Student: The target is a tail fiber assembly protein from Thalassospira.

Target sequence: MFGWLKKKDRKQTAAFELYRAMVTQARQPDFYAKLGVPDTMEGRFDLILVHAFILFRRLKADDGDRDLAQHIFDVMFADLDQNMREMGIGDVGILKRIRKMSESYHGRIVAYEEGVQSGAAELAAALDRNLFADCEVSNEQLMAMVGYIHDALTGLENQTILQMQNGAVHFPDVPDVAVSAPQ

Starting binder sequence: SLDKKLFAFVRRKLLPDLFEALMDIIDKSGSSIKEANKLFEEVMDKFEKEYKEVEKEFLKEYGN

Co-folded model of the target and the binder:
Amino acid sequence: MFGWLKKKDRKQTAAFELYRAMVTQARQPDFYAKLGVPDTMEGRFDLILVHAFILFRRLKADDGDRDLAQHIFDVMFADLDQNMREMGIGDVGILKRIRKMSESYHGRIVAYEEGVQSGAAELAAALDRNLFADCEVSNEQLMAMVGYIHDALTGLENQTILQMQNGAVHFPDVPDVAVSAPQ
Amino acid sequence: SLDKKLFAFVRRKLLPDLFEALMDIIDKSGSSIKEANKLFEEVMDKFEKEYKEVEKEFLKEYGN
Repeated sequence: MFGWLKKKDRKQTAAFELYRAMVTQARQPDFYAKLGVPDTMEGRFDLILVHAFILFRRLKADDGDRDLAQHIFDVMFADLDQNMREMGIGDVGILKRIRKMSESYHGRIVAYEEGVQSGAAELAAALDRNLFADCEVSNEQLMAMVGYIHDALTGLENQTILQMQNGAVHFPDVPDVAVSAPQ
Repeated sequence: SLDKKLFAFVRRKLLPDLFEALMDIIDKSGSSIKEANKLFEEVMDKFEKEYKEVEKEFLKEYGN
């Protein structure tokens, strides 16, 4: 197949760039230093899944691009599987890794969608049992993460599908955490 | 390699169906999310059956 038929798929290129933007945002130090996200493989994985949920929700909208979302998912799935293999997390077969990852995606998407629909308290509960599992974070840190997700969802509604089809997306800054009154 | 072929099968046969099942959850609530969860389980059950058959075929080709 010659050059005109082998040109790089623009949608695959955009999907890769959007995935990189998600990962770059999920690696912002203030998520870990200020909001208390665990700086572990699991915490980094879960924070990427939070951003994927936000972006997929935007791309599923009536003015969205479901095919672009599919390409992002494929990039993400391959990258996270590669990371699991490179870190030597279990010497398990492909089927077990794929099942575990698929169940993790499913569980997180269910929890975050139920939280987004039910309100801040339910979303906080979903974050507490997933992103912040087995760690102690303040209510102020937890609510800062809730506020971040709400702002990101609103922010993406104001961004065009055309810009995303060109590989560009913007997420909000990591918020400051409200200071509790002295007791 | 065997792993490379099996992962190519995963990308071709699972990921479209898995992604659709996951996207079906978004904007769902109540009984609708229950139906979406059932779709996810059906996708995973079907995939695992097909994967095991393809793996058995590949092992005959490479493992003998």

Tutor: The structures and binding effects discussed here, however plausible, are computed rather than measured.

Student: What does L18W do? The binder's Leu18, in helix 1, rests against target Phe73, Phe77 and Ser102.

Tutor: It is predicted to be advantageous, and this design becomes the reference. Trp18 keeps those partners and reaches target Ile98. The larger ring probably fills this hydrophobic patch better, although the binder's Val10 loses touch with Ile98.

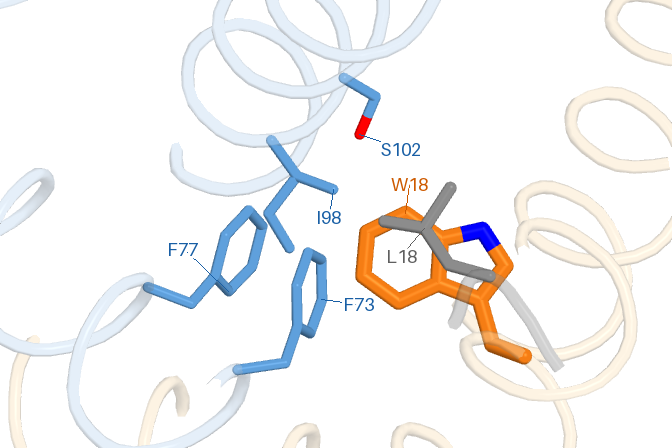
L18W beside target Phe73, Phe77, Ile98 and Ser102, with the old side chain gray, the new one orange and target residues blue. Throughout, dashed lines are the polar contacts of just the one model drawn; the discussion ignores those that don't recur across predictions.

Student: And R11Q? Arg11, also in helix 1, forms a salt bridge with target Asp74.

Tutor: That design is inferior by the score, so Arg11 stays. Gln11 hydrogen bonds to the Asp74 backbone, while the binder's Leu15 loses contacts nearby. Giving up the charge pair may be part of the cost.

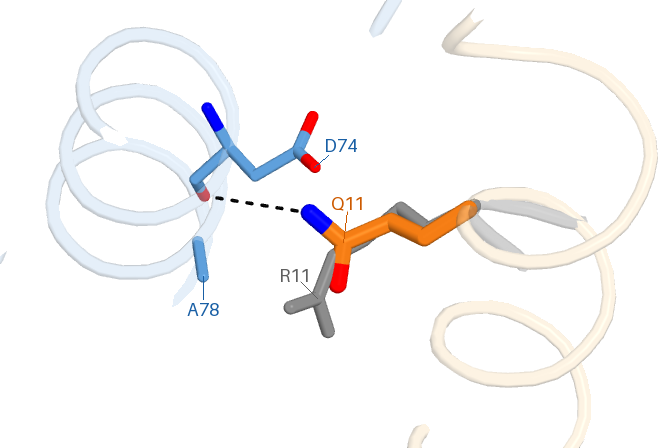
R11Q with target Asp74 and Ala78.

Student: Met23 in helix 1 lies against target Lys60 and Arg66. How does M23D fare?

Tutor: It is predicted to be tolerated, without displacing the reference. Asp23 forms salt bridges with both, but the binder's Glu20 loses its bridge to Arg66. The acids may simply be trading partners.

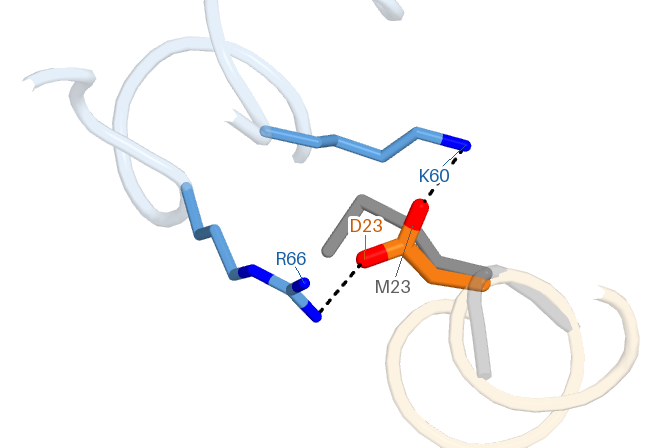
M23D with target Lys60 and Arg66.

Student: What about M23K+F40S+Y51V? Besides Met23, this changes two helix 2 residues: Phe40, on target Ser102, Glu103 and His106, and Tyr51, on target Ile94 and Leu95.

Tutor: The combination is predicted to be severely damaging and is dropped. No reliable binding arrangement emerges, so new contacts cannot be described. Losing aromatic bulk and putting lysine near positive charges could both hurt, but their effects cannot be separated.

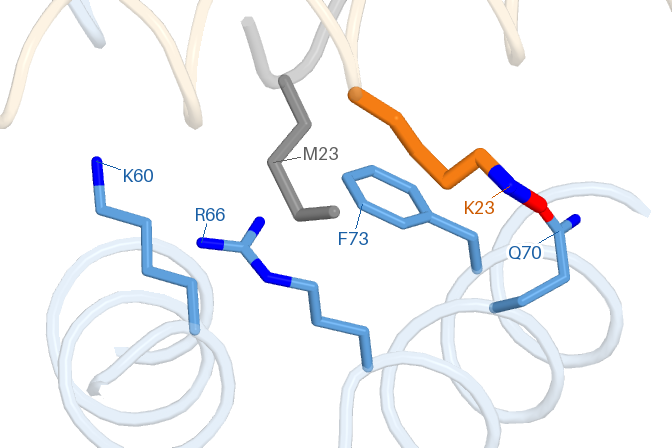
M23K with target Lys60, Arg66, Gln70 and Phe73.

Student: Lys4, early in helix 1, only grazes target Arg85. Does K4H matter?

Tutor: The score hardly moves, and the reference keeps Lys4. His4 leans on Arg85 and hydrogen bonds to target Gln82, but these peripheral contacts apparently add little.

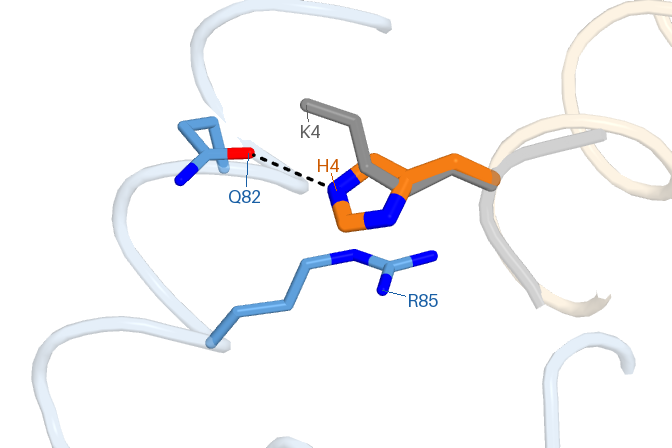
K4H with target Gln82 and Arg85.

Student: Its neighbor Asp3 forms salt bridges with target Arg85 and Arg97 and touches Ile94. What happens with D3S?

Tutor: This replacement is predicted to be damaging and is not kept. Ser3 merely brushes Ile94 and Arg97. The likely loss is the negative charge between the arginines.

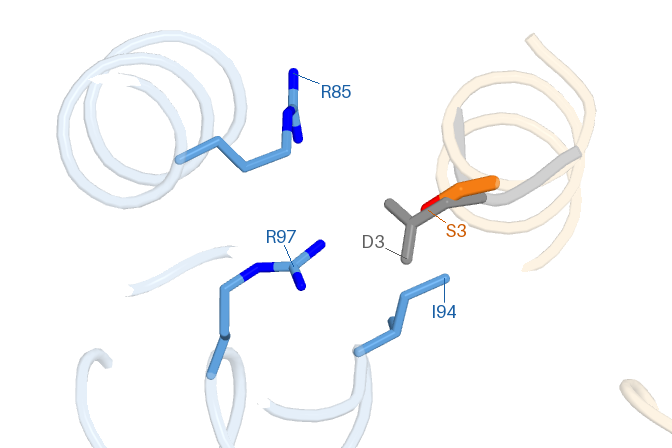
D3S with target Arg85, Ile94 and Arg97.

Student: How about I26W? In the reference, Ile26 sits late in helix 1 against target Val110 and Glu113.

Tutor: By the score it is superior, giving a new reference. Trp26 contacts target Phe53, Phe56, Arg57, Lys60, Ile109 and Glu113, and hydrogen bonds to Glu113. Tryptophan probably suits this site because it offers both a broad nonpolar face and a hydrogen bond donor.

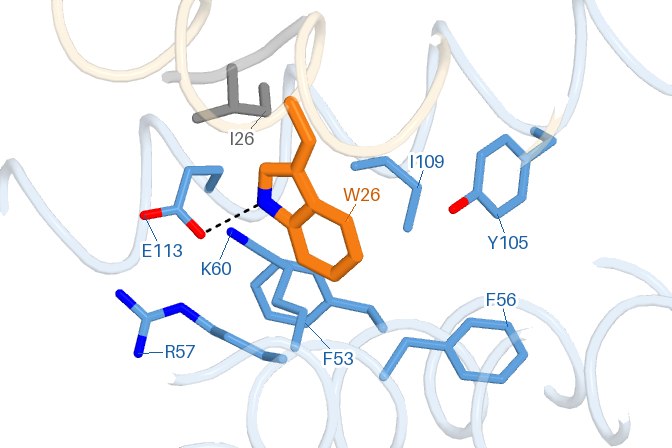
I26W with target Phe53, Phe56, Arg57, Lys60, Tyr105, Ile109 and Glu113.

Student: Then consider R11L+M23E+W26P. Arg11 pairs with target Asp74, Met23 touches target Lys60 and Arg66, and Trp26 occupies the site just described.

Tutor: The design is far inferior by the score and is discarded. Leu11 makes only glancing contacts, Glu23 hydrogen bonds with target Lys60 and Tyr105, and Pro26 retains only Glu113. Proline removes the large ring and may distort the helix, though blame cannot be assigned to it alone.

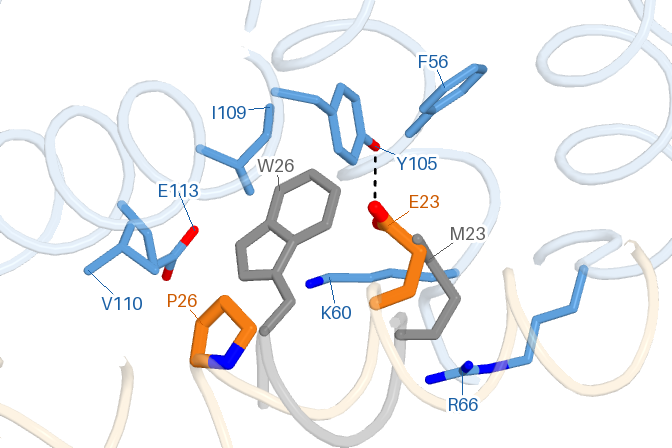
W26P and M23E with target Phe56, Lys60, Arg66, Tyr105, Ile109, Val110 and Glu113.

Student: What of D3N+R11K+M23L? Asp3 pairs with target Arg85 and Arg97, while Arg11 and Met23 have the same partners as before.

Tutor: Together they are predicted to be damaging, so the reference stands. Asn3 scarcely reaches Arg85, Lys11 touches Asp74 without a salt bridge, and Leu23 keeps methionine's partners. The lost charge pairs are a plausible cause, consistent with D3S.

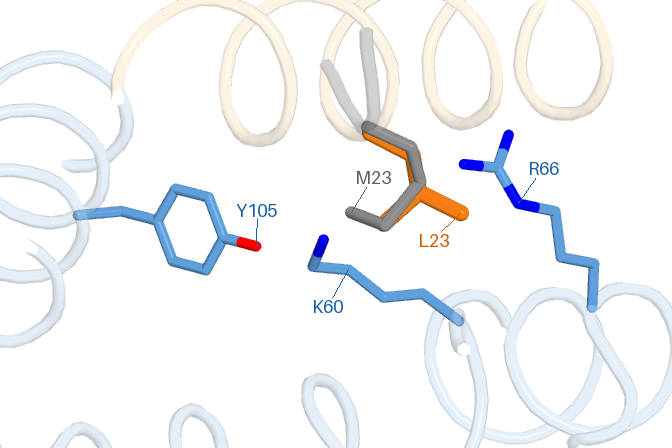
M23L with target Lys60, Arg66 and Tyr105.

Student: And D3E+R11Q+L15F? Asp3 and Arg11 hold those salt bridges, and Leu15, midway along helix 1, contacts target Gln70, Phe73 and Asp74.

Tutor: This set is predicted to be advantageous, and all three replacements enter the reference. Glu3 keeps both arginine bridges, Gln11 hydrogen bonds to the Asp74 backbone, and Phe15 trades Gln70 for target Phe77 and Ile98. Since R11Q alone was inferior earlier, fuller aromatic packing or the longer acid may compensate, but neither is tested separately.

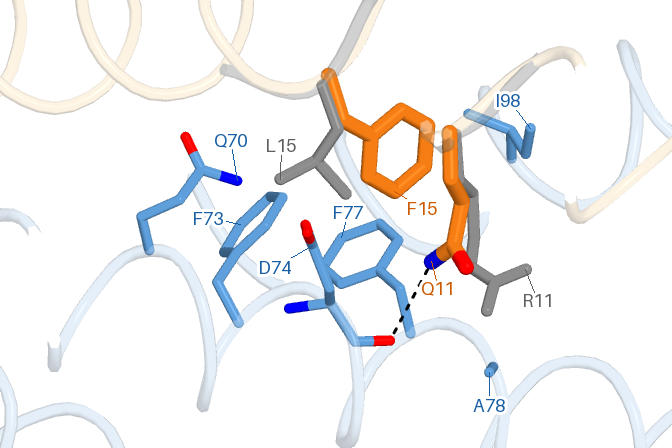
L15F and R11Q with target Gln70, Phe73, Asp74, Phe77, Ala78 and Ile98.

Student: Met23 still rests on target Lys60 and Arg66. What does M23Q do?

Tutor: It is about level by the score, and Met23 remains. Gln23 has a backbone hydrogen bond with Lys60, while the binder's Trp26 loses target Phe53, Phe56 and Arg57 and gains Val110. The contacts do not explain why that shift costs so little.

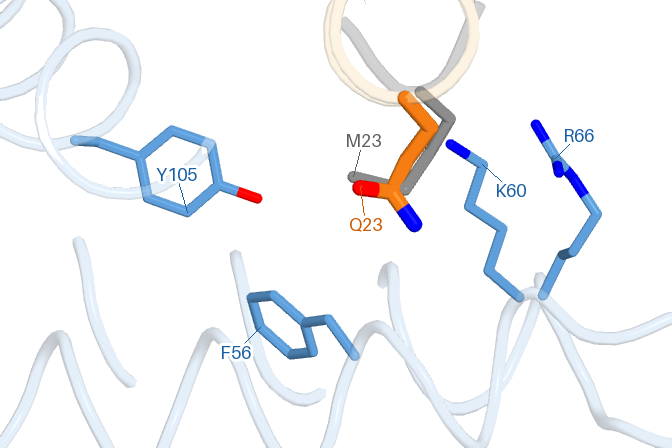
M23Q with target Phe56, Lys60, Arg66 and Tyr105.

Student: Next door, Asp24 forms a salt bridge with target Arg66. What about D24I?

Tutor: The replacement is predicted to be tolerated, though it is not adopted. Ile24 finds no lasting partner, and the binder's Glu20 and Met23 also let go of Arg66. That suggests pairing with this arginine contributes little.

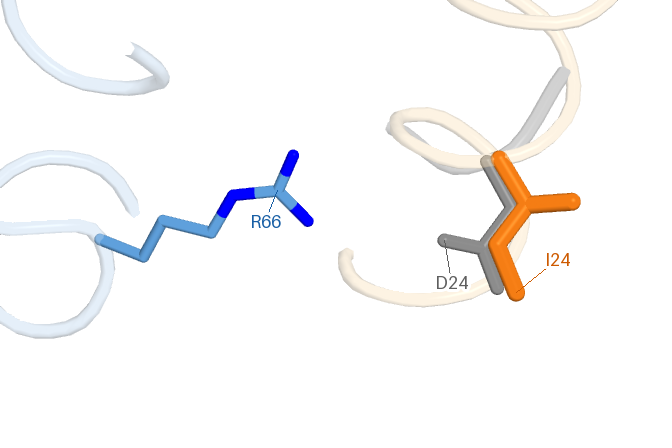
D24I with target Arg66.

Student: In helix 2, how does I33T+N37K+F47D fare? Ile33 touches target Val110 and Glu114, Asn37 hydrogen bonds to target His106, and Phe47 covers target Leu95 and Ile98.

Tutor: It is predicted to be highly damaging, and the reference is unchanged. Thr33 and Lys37 make no stable contact, and Asp47 just skims Leu95. An acid probably suits that hydrophobic surface poorly, although any of the replacements could contribute.

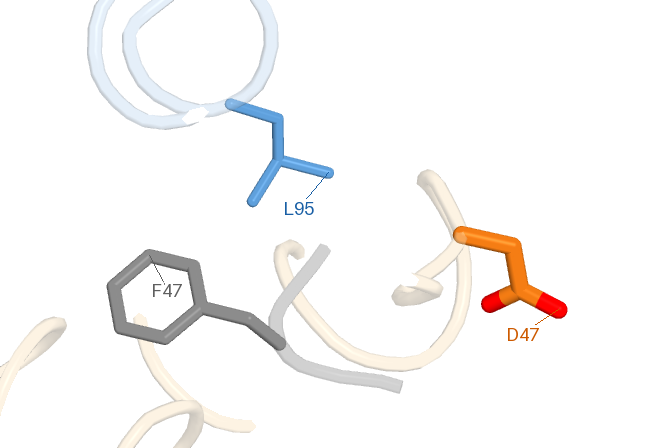
F47D with target Leu95, the old binder laid onto the new pose.

Student: And D24P+I33T+F47D? Asp24 pairs with target Arg66, and Ile33 and Phe47 sit as just described.

Tutor: By the score this is far inferior, and it is set aside. Pro24 has no persistent contact, Thr33 touches Val110 and hydrogen bonds to Glu114, and Asp47 hardly meets Leu95. Both designs containing I33T+F47D fare badly, which casts suspicion on that pair, but proline could also disturb helix 1.

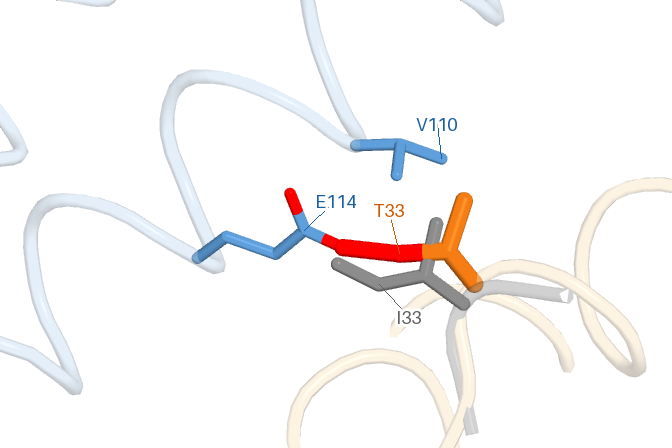
I33T with target Val110 and Glu114.

Student: Glu48 in helix 2 touches target Leu95 and forms a salt bridge with Arg99. What does E48R do?

Tutor: The charge reversal is predicted to be tolerated, with no gain, so Glu48 stays. Arg48 loses the bridge but still lies against Leu95, which suggests that charge matters little here.

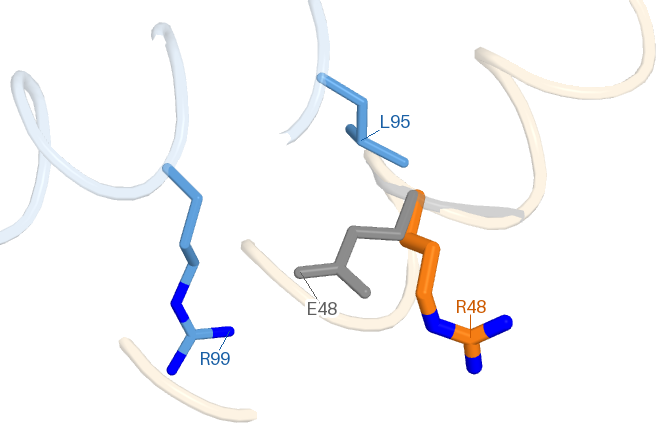
E48R with target Leu95 and Arg99.

Student: What about W26I? Trp26 contacts target Phe53, Phe56, Arg57, Lys60, Ile109 and Glu113.

Tutor: Restoring isoleucine is predicted to be strongly damaging, so Trp26 stays. Ile26 reaches Phe56, Arg57, Lys60 and Ile109, but loses Phe53 and the hydrogen bond to Glu113. The binder's Phe7 also slips off target Phe77 and Ile98, so the ring may help seat the whole helix.

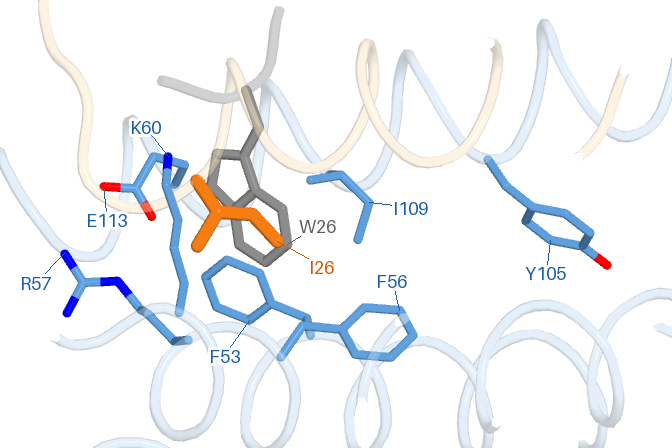
W26I with target Phe53, Phe56, Arg57, Lys60, Tyr105, Ile109 and Glu113.

Student: Which design is best overall?

Tutor: The one carrying D3E+R11Q+L15F+L18W+I26W. It is far superior to the start by the score, and its interface is predicted with confidence.

Final binder sequence: SLEKKLFAFVQRKLFPDWFEALMDIWDKSGSSIKEANKLFEEVMDKFEKEYKEVEKEFLKEYGN

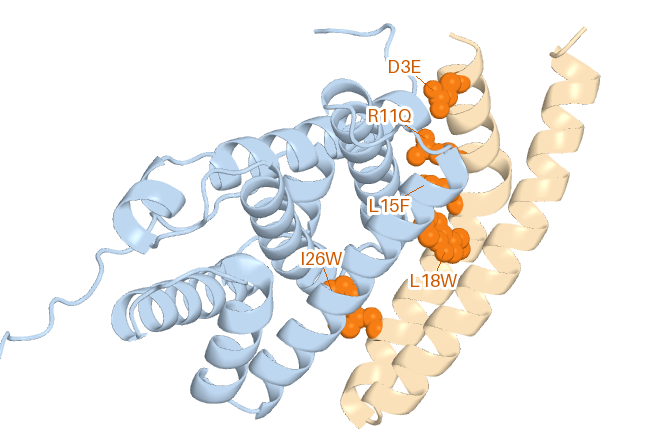
The whole final complex, with the target pale blue, the binder pale orange and side chains that differ from the start as orange spheres.

Student: So what does this target want from a binder?

Tutor: The predictions favor large aromatics along helix 1. The clearest cases are Trp26, beside target Phe53, Phe56 and Glu113, and Trp18, on target Phe73, Phe77 and Ile98. Binder Phe7 and Phe15 share the latter patch, though their individual value is untested. Position 3 favors an acid facing target Arg85 and Arg97. At position 11, opposite target Asp74, glutamine is inferior to arginine as a lone replacement, yet fits within the best design.

On helix 2, the predictions favor keeping hydrophobic Ile33, Phe40, Phe47 and Tyr51, with evidence only from combined replacements. Binder positions 4, 23, 24 and 48 accept the single replacements tried without predicted gain. Avoid shrinking Trp26 or neutralizing position 3, and be wary of prolines within helices and of small or charged residues where the binder covers hydrophobic target surface.